# Fitting a nanobody to a bacterial VRR-NUC domain

How does a nanobody grip a surface that is part oil and part water-loving? On this bacterial VRR-NUC domain-containing protein, hydrophobic side chains from helices and strands lie beside polar groups and a tail rich in arginines and aromatics. Covering the greasy parts risks burying polar atoms with nothing to bond to.

All structures here are predicted, and each outcome reflects a model's scoring of the interface, not a binding measurement.

Target: MSNGVVEGFNPAKKPKKREFKIEDYLKEQVEKIGGKCYKFVSPGYDGMPDRIVVFSGCVIFVETKRPGKKPRALQKIRLEELQMQGVITAVVSTKKEADFIVDFLSTRYWRT

Starting nanobody: EVQLVESGGGLVQAGGSLRLSCVASGIIIRYHVIAWYRQPPGNERDWVATIRGDRTDYADSVKGRFTVSRDNAKNTLYLQMNSLEPEDTATYYCWDLNYQIWGQGTLVTVSS

Folding the sequences together gives this model.
Amino acid sequence: MSNGVVEGFNPAKKPKKREFKIEDYLKEQVEKIGGKCYKFVSPGYDGMPDRIVVFSGCVIFVETKRPGKKPRALQKIRLEELQMQGVITAVVSTKKEADFIVDFLSTRYWRT
Amino acid sequence: EVQLVESGGGLVQAGGSLRLSCVASGIIIRYHVIAWYRQPPGNERDWVATIRGDRTDYADSVKGRFTVSRDNAKNTLYLQMNSLEPEDTATYYCWDLNYQIWGQGTLVTVSS
């Protein structure tokens, strides 16, 4: 197991090691396969997922959370409402979870 | 409290068949993207198959041999595995994409 220093990393501006920018990671990984990851805002309708991921005709509404956090009650209700309409949703809080979403997009049948 | 529980694993001779089950609670699997993964001894988890609604997709290594089906009344996903090969030996997991929940796994051993 190796732990190399990333090129371009600035130790003097050390990021807080406990904080994880999952939304940035998700966006980066989705863009690598040619998809888009947009911030989703629904004025006047609280609890909606905060990201829309799109790739090749597939749309996933994503609720991003810090590691160890769960969707709030209203957010869970919104996820269930979307699911019942046949919309794919996901809750993503770790890099590994994001990687599984991207793998689903890159290998799935959403292509016609 | 979303839970997935796999069962049906065991020892089988090459060329044989097994049917795995994944019983879900806390979600309605008909509305979710559910996948089977497998982890061969000493290796990483590999994608096997995915179901969403009436659509199914399979990894190339299992096409024509494995079939996913769902019983909505029992909230249960099945993986029918035919023409098993020693290379199919692995712990098999079901995974819910929407909440990123894994089952505990069920071991399949295929002897030559």

Numbering runs sequentially along each chain, without an antibody scheme. Mutations are always in the nanobody, and each variant is built on and compared with the current lead.

## 1. Arg52→Ile, Asp57→Trp, Leu97→Met

In CDR2, Arg52 hydrogen-bonds to the target's Gly86 backbone and Asp57 forms a salt bridge with its Arg108. In CDR3, Leu97 rests on target Ala90, Ile101 and Phe104. The variant scores far below the starting design, with no reliable pose. Removing two polar links at once may be too costly.

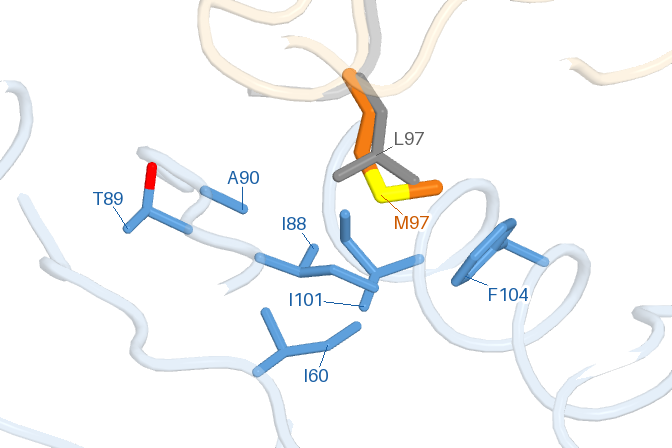
Leu97→Met, overlaid on the earlier pose near target Ile101 and Phe104, with the old side chain gray, the new orange and the target blue. Each close-up shows one of several predicted models, with close polar atoms joined by dashes; a bond that most other predictions lack is treated as absent in the text.

## 2. Leu97→Phe, Asn98→Trp

Leu97 sits on that hydrophobic patch, while Asn98 hydrogen-bonds to target Thr89 and pairs backbone to backbone with Val91. This pair also scores far below the lead. The model cannot place it confidently; perhaps two adjacent rings crowd the target's strand.

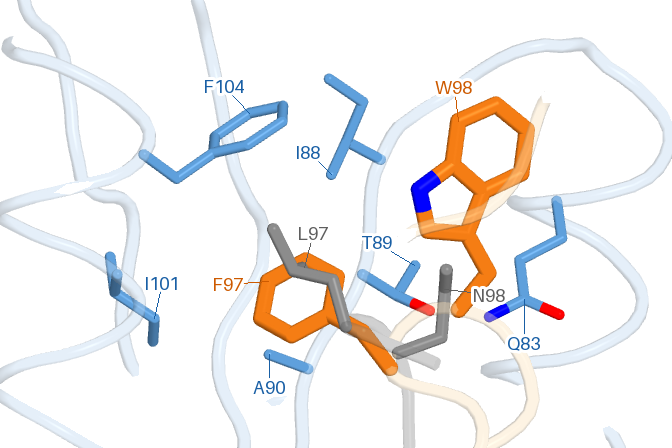
Leu97→Phe and Asn98→Trp near target Thr89, Ala90 and Phe104.

## 3. Arg52→Ile, Tyr99→Leu

Arg52 touches target Gly86 and Ile88, and Tyr99 leans on target Val91. The result falls far below the lead, again without a dependable pose. Isoleucine cannot make arginine's side-chain hydrogen bond, but losing the tyrosine ring could matter too.

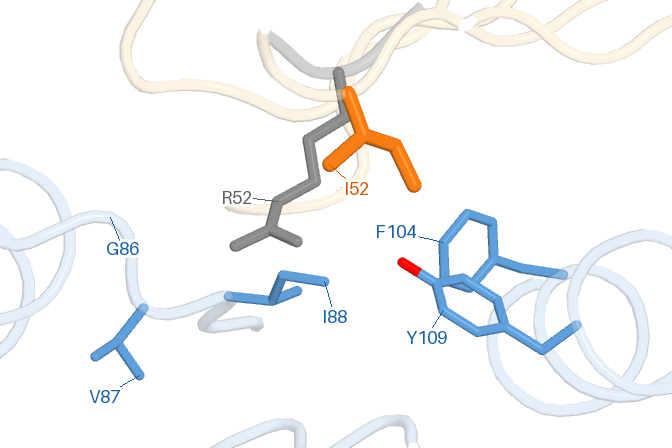
Arg52→Ile near target Gly86 and Ile88.

## 4. Thr50→Phe, Tyr58→Asp, Leu97→Thr

CDR2's Thr50 shares target Phe104 with Leu97, while Tyr58 makes no lasting contact. The variant scores below the lead. Phe50 adds contact with target Tyr109, but Thr97 only grazes the patch, suggesting it is too small and polar to cover it.

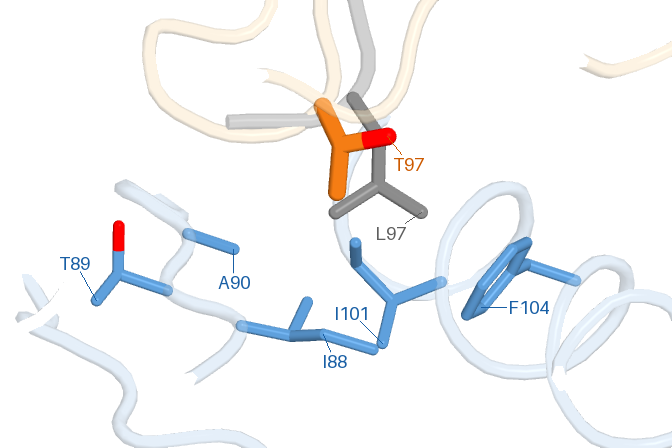
Leu97→Thr near target Ala90, Ile101 and Phe104.

## 5. Thr50→Ala, Leu97→Arg

Both original residues lie against target Phe104. Replacing them puts the score far below the lead, and no convincing pose emerges. A charge pushed into a hydrophobic patch is a plausible cause, though the smaller Ala50 may contribute.

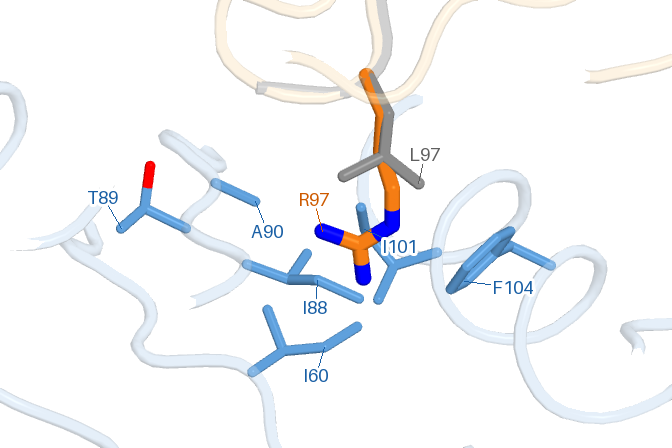
Leu97→Arg, overlaid on the earlier pose near target Ile88, Ile101 and Phe104.

## 6. Trp95→Ile, Gln100→Leu

In CDR3, Trp95 covers target Phe100, and Gln100 hydrogen-bonds to the target's Glu97 backbone. The variant lands far below the lead, its placement uncertain. It gives up both a broad ring and a polar group, either of which may help seat the loop on this helix.

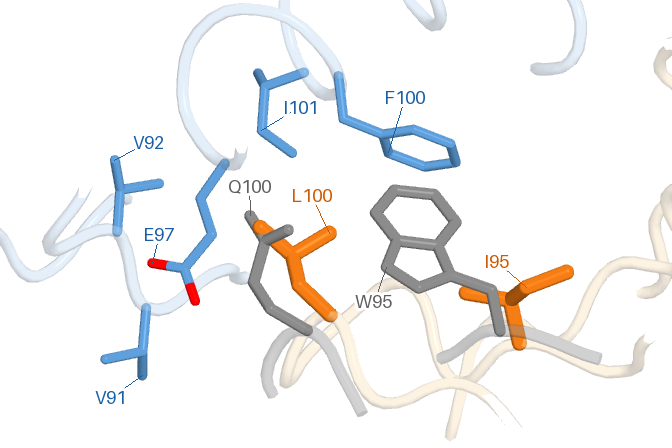
Trp95→Ile and Gln100→Leu near target Glu97, Phe100 and Ile101.

## 7. Asp57→Lys

Asp57 packs against target Arg108 and Tyr109 and pairs with the arginine's charge. The reversal scores above the starting design and becomes the current lead.

Lys57 keeps the packing and hydrogen-bonds to the backbone of target Thr107 and Arg108, while the nanobody's Arg55 gains contact with target Trp110. A long side chain that donates hydrogen bonds to backbone carbonyls seems to outweigh the salt bridge.

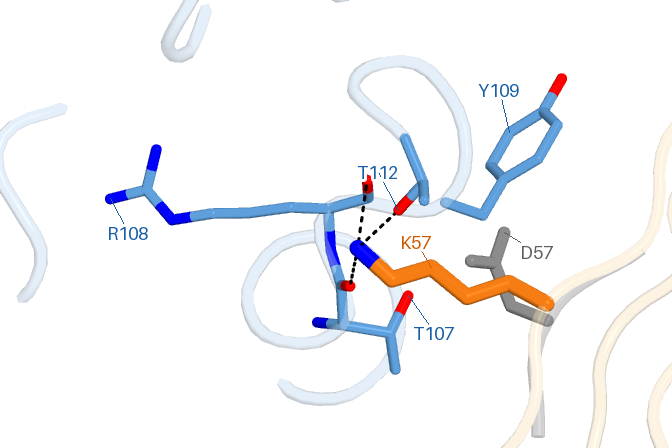
Asp57→Lys near target Thr107, Arg108 and Tyr109.

## 8. Arg55→Phe

Arg55, in CDR2, lies against target Tyr109 and Trp110 and bonds to the latter's backbone. This variant scores below the lead. Phe55 touches target Trp110, Arg111 and Thr112, but in this setting the packing apparently does not repay the lost hydrogen bond.

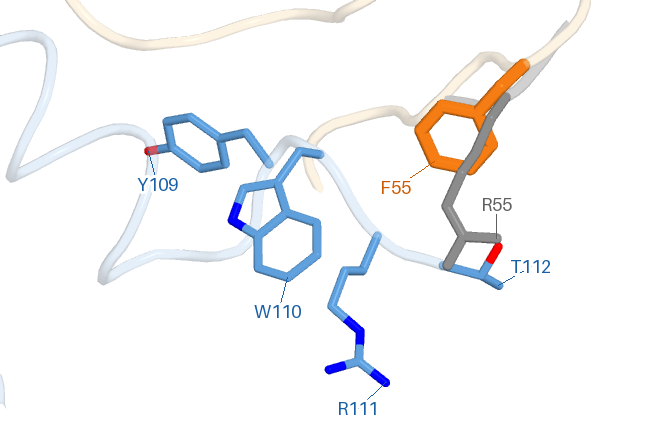
Arg55→Phe near target Trp110, Arg111 and Thr112.

## 9. Val33→Leu, Asn98→Met

CDR1's Val33 touches target Ile88 and Phe104, and Asn98 bonds to target Thr89 and Val91. The pair scores above the lead, and both mutations carry forward.

Leu33 touches only Phe104. Met98 loses the Thr89 hydrogen bonds but keeps the Val91 backbone pairing and reaches target Leu79 and Gln83. That flexible, nonpolar reach may explain the gain, although neither mutation is tested alone.

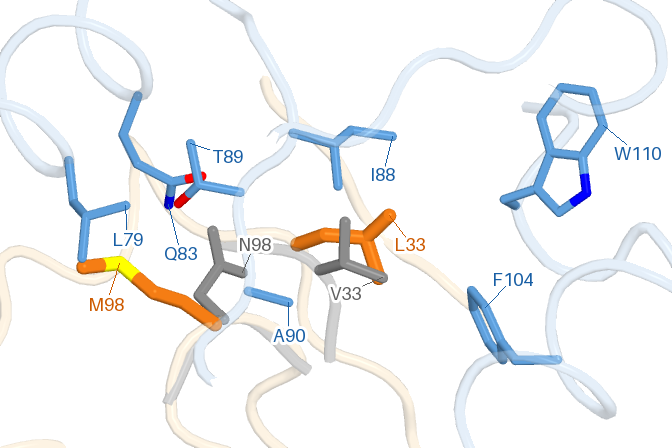
Val33→Leu and Asn98→Met near target Leu79, Gln83, Thr89 and Phe104.

## 10. Thr56→Ile, Met98→Asn, Gln100→Asn

Thr56 in CDR2 brushes target Thr112, Met98 reaches target Leu79, and Gln100 lies on target Glu97 and Ile101. Together the changes score far below the lead. Ile56 still makes only marginal contact. Asn98 regains a Thr89 hydrogen bond but loses Leu79, and Asn100 loses Ile101, so both asparagines may be too short.

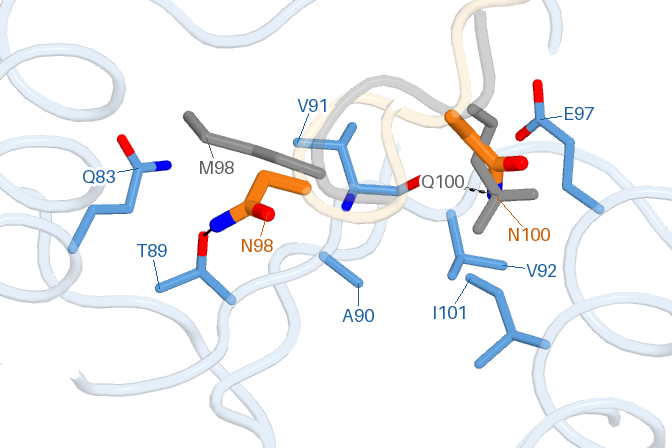
Met98→Asn and Gln100→Asn near target Thr89, Glu97 and Ile101.

## 11. Tyr31→Arg, His32→Tyr, Gln100→His

In CDR1, Tyr31 packs against target Gln83 and Met84, and His32 skims Gln83. Gln100 contacts target Glu97 and Ile101. The score drops far below the lead's, and without a trustworthy pose, contacts cannot explain why.

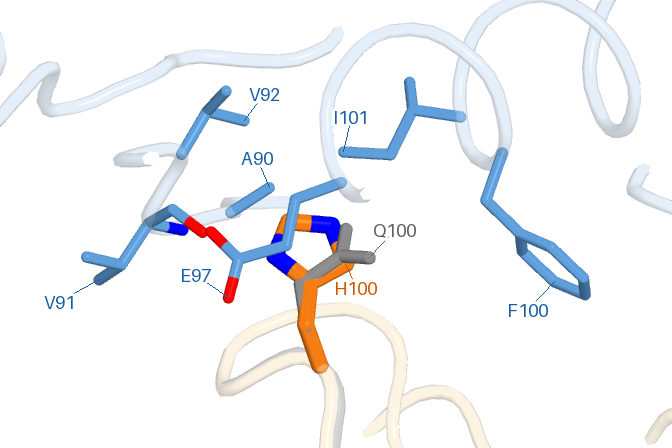
Gln100→His, overlaid on the earlier pose near target Glu97 and Ile101.

## 12. Lys57→Asp

Lys57 now bonds to the target's Arg108 backbone and touches Thr112. Restoring aspartate scores below the lead. Asp57 hydrogen-bonds to Thr112 instead, and the nanobody's Thr50 and Arg55 lose their hydrogen bonds to the tail. Lysine thus beats aspartate in two backgrounds, probably by better engaging the backbone.

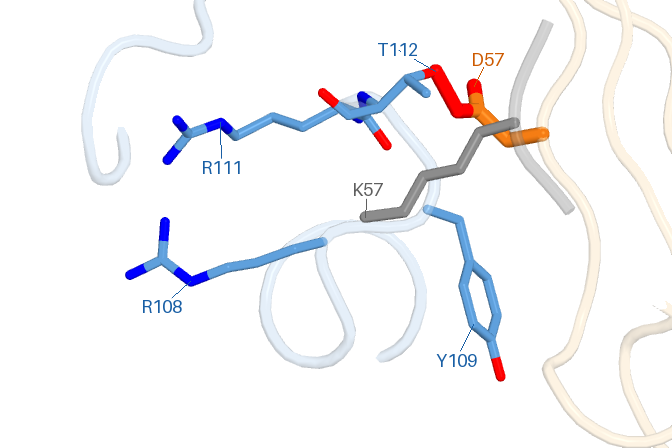
Lys57→Asp near target Arg108 and Thr112.

## 13. Tyr99→Arg

Tyr99 has only light contact with target Lys76 and Val91. The variant scores far below the lead and finds no credible pose. Repulsion from Lys76 or loss of the ring could be responsible; either way, light contact does not make a position free to change.

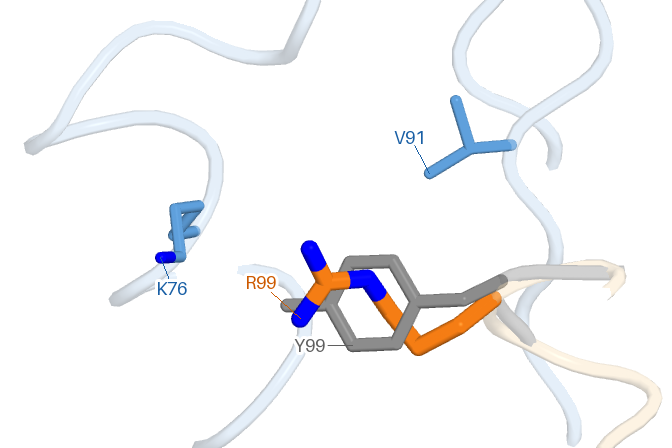
Tyr99→Arg, overlaid on the earlier pose near target Lys76 and Val91.

## 14. Arg55→Phe, Leu97→Phe, Tyr99→Trp

Arg55 bonds to target Thr112, Leu97 covers target Ile88, Ala90 and Phe104, and Tyr99 grazes target Lys76 and Val91. This variant scores far above the lead and replaces it, bringing all three mutations.

Phe97 extends its coverage to target Thr89, Ile101 and Leu105. Trp99 settles against target Pro71, Lys76 and Val91, and Phe55 against Trp110 and Arg111. Broader nonpolar packing is the likely benefit, but no single ring can take credit. Phe55 and Phe97 both appeared in lower-scoring variants, so context seems to matter.

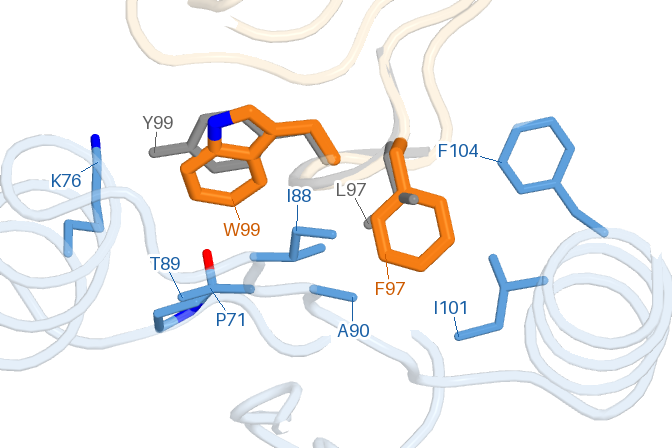
Leu97→Phe and Tyr99→Trp near target Pro71, Lys76, Ile88 and Phe104.

## 15. Thr50→Ile, Lys57→Arg, Phe97→Tyr

Thr50 bonds to the target's backbone at Tyr109, and Lys57 does so at Arg108 and Arg111. Phe97 fills the hydrophobic patch. The trio scores far below the lead. Those bonds vanish, with Arg57 bonding to target Thr107 instead, and Tyr97 loses the target's strand. Either disruption could account for the drop.

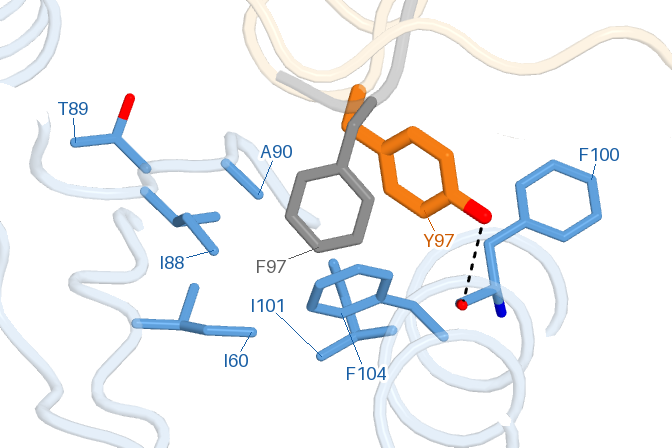
Phe97→Tyr near target Phe100, Ile101 and Phe104.

## 16. Leu33→Ile, Phe97→Tyr

Leu33 and Phe97 both press on target Phe104. The outcome is a score far below the lead. Ile33 adds target Ile88, while Tyr97 picks up Ile60 but loses Thr89 and Leu105. A hydroxyl among hydrophobic residues is a suspect shared with the previous variant, though never isolated.

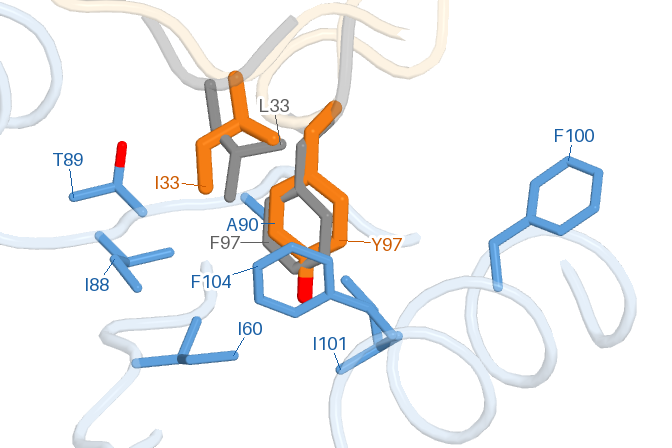
Leu33→Ile and Phe97→Tyr near target Ile60, Ile88 and Phe104.

## 17. Phe55→Lys

Phe55 lies against target Trp110 and Arg111. Lysine scores below the lead, touching only target Thr112. The ring appears to suit this background better, although it lost to arginine in an earlier one.

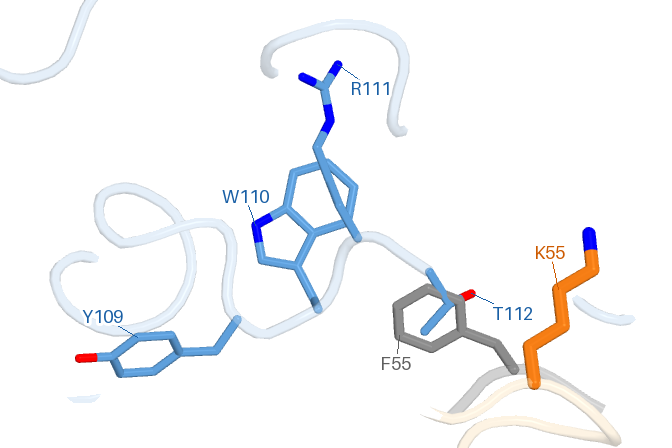
Phe55→Lys near target Trp110, Arg111 and Thr112.

## What the predictions favor

Variant 14 is the best design, scoring far above the start with a confidently predicted interface. It carries Val33→Leu, Arg55→Phe, Asp57→Lys, Leu97→Phe, Asn98→Met and Tyr99→Trp.

Final nanobody: EVQLVESGGGLVQAGGSLRLSCVASGIIIRYHLIAWYRQPPGNERDWVATIRGDFTKYADSVKGRFTVSRDNAKNTLYLQMNSLEPEDTATYYCWDFMWQIWGQGTLVTVSS

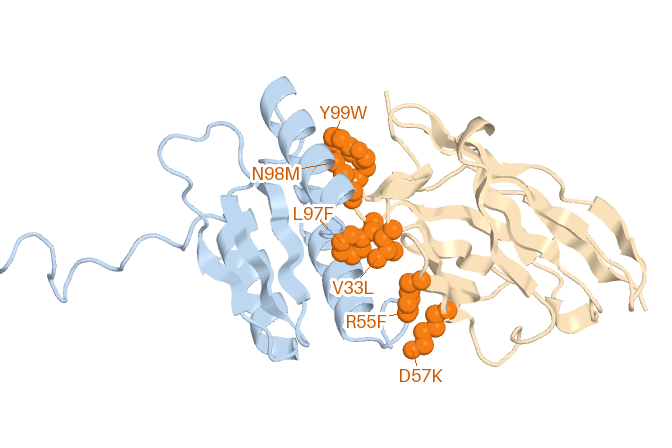
The final complex, with the target pale blue, the nanobody pale orange and mutated side chains as orange spheres.

The predictions favor a hydrophobic CDR3: Phe97 in the target's Ile88, Ile101 and Phe104 patch, flexible Met98 reaching Leu79 while pairing with the Val91 backbone, and Trp99 over Pro71 and Lys76. The nanobody's Tyr37, Trp95 and Trp102 surround target Phe100, and its Leu33 adds cover on Phe104.

At the rim, they favor hydrogen-bond donors, especially Lys57 for the tail's backbone, where the nanobody's Thr50 also bonds. Tyr31 and His32 hold target Gln83, and the preference at nanobody position 55 depends on context.

They argue against aspartate at nanobody position 57 and arginine at 99. More tentatively, since those mutations came in groups, they argue against replacing the nanobody's Arg52, Trp95 or Gln100, or putting a charge or hydroxyl at its position 97.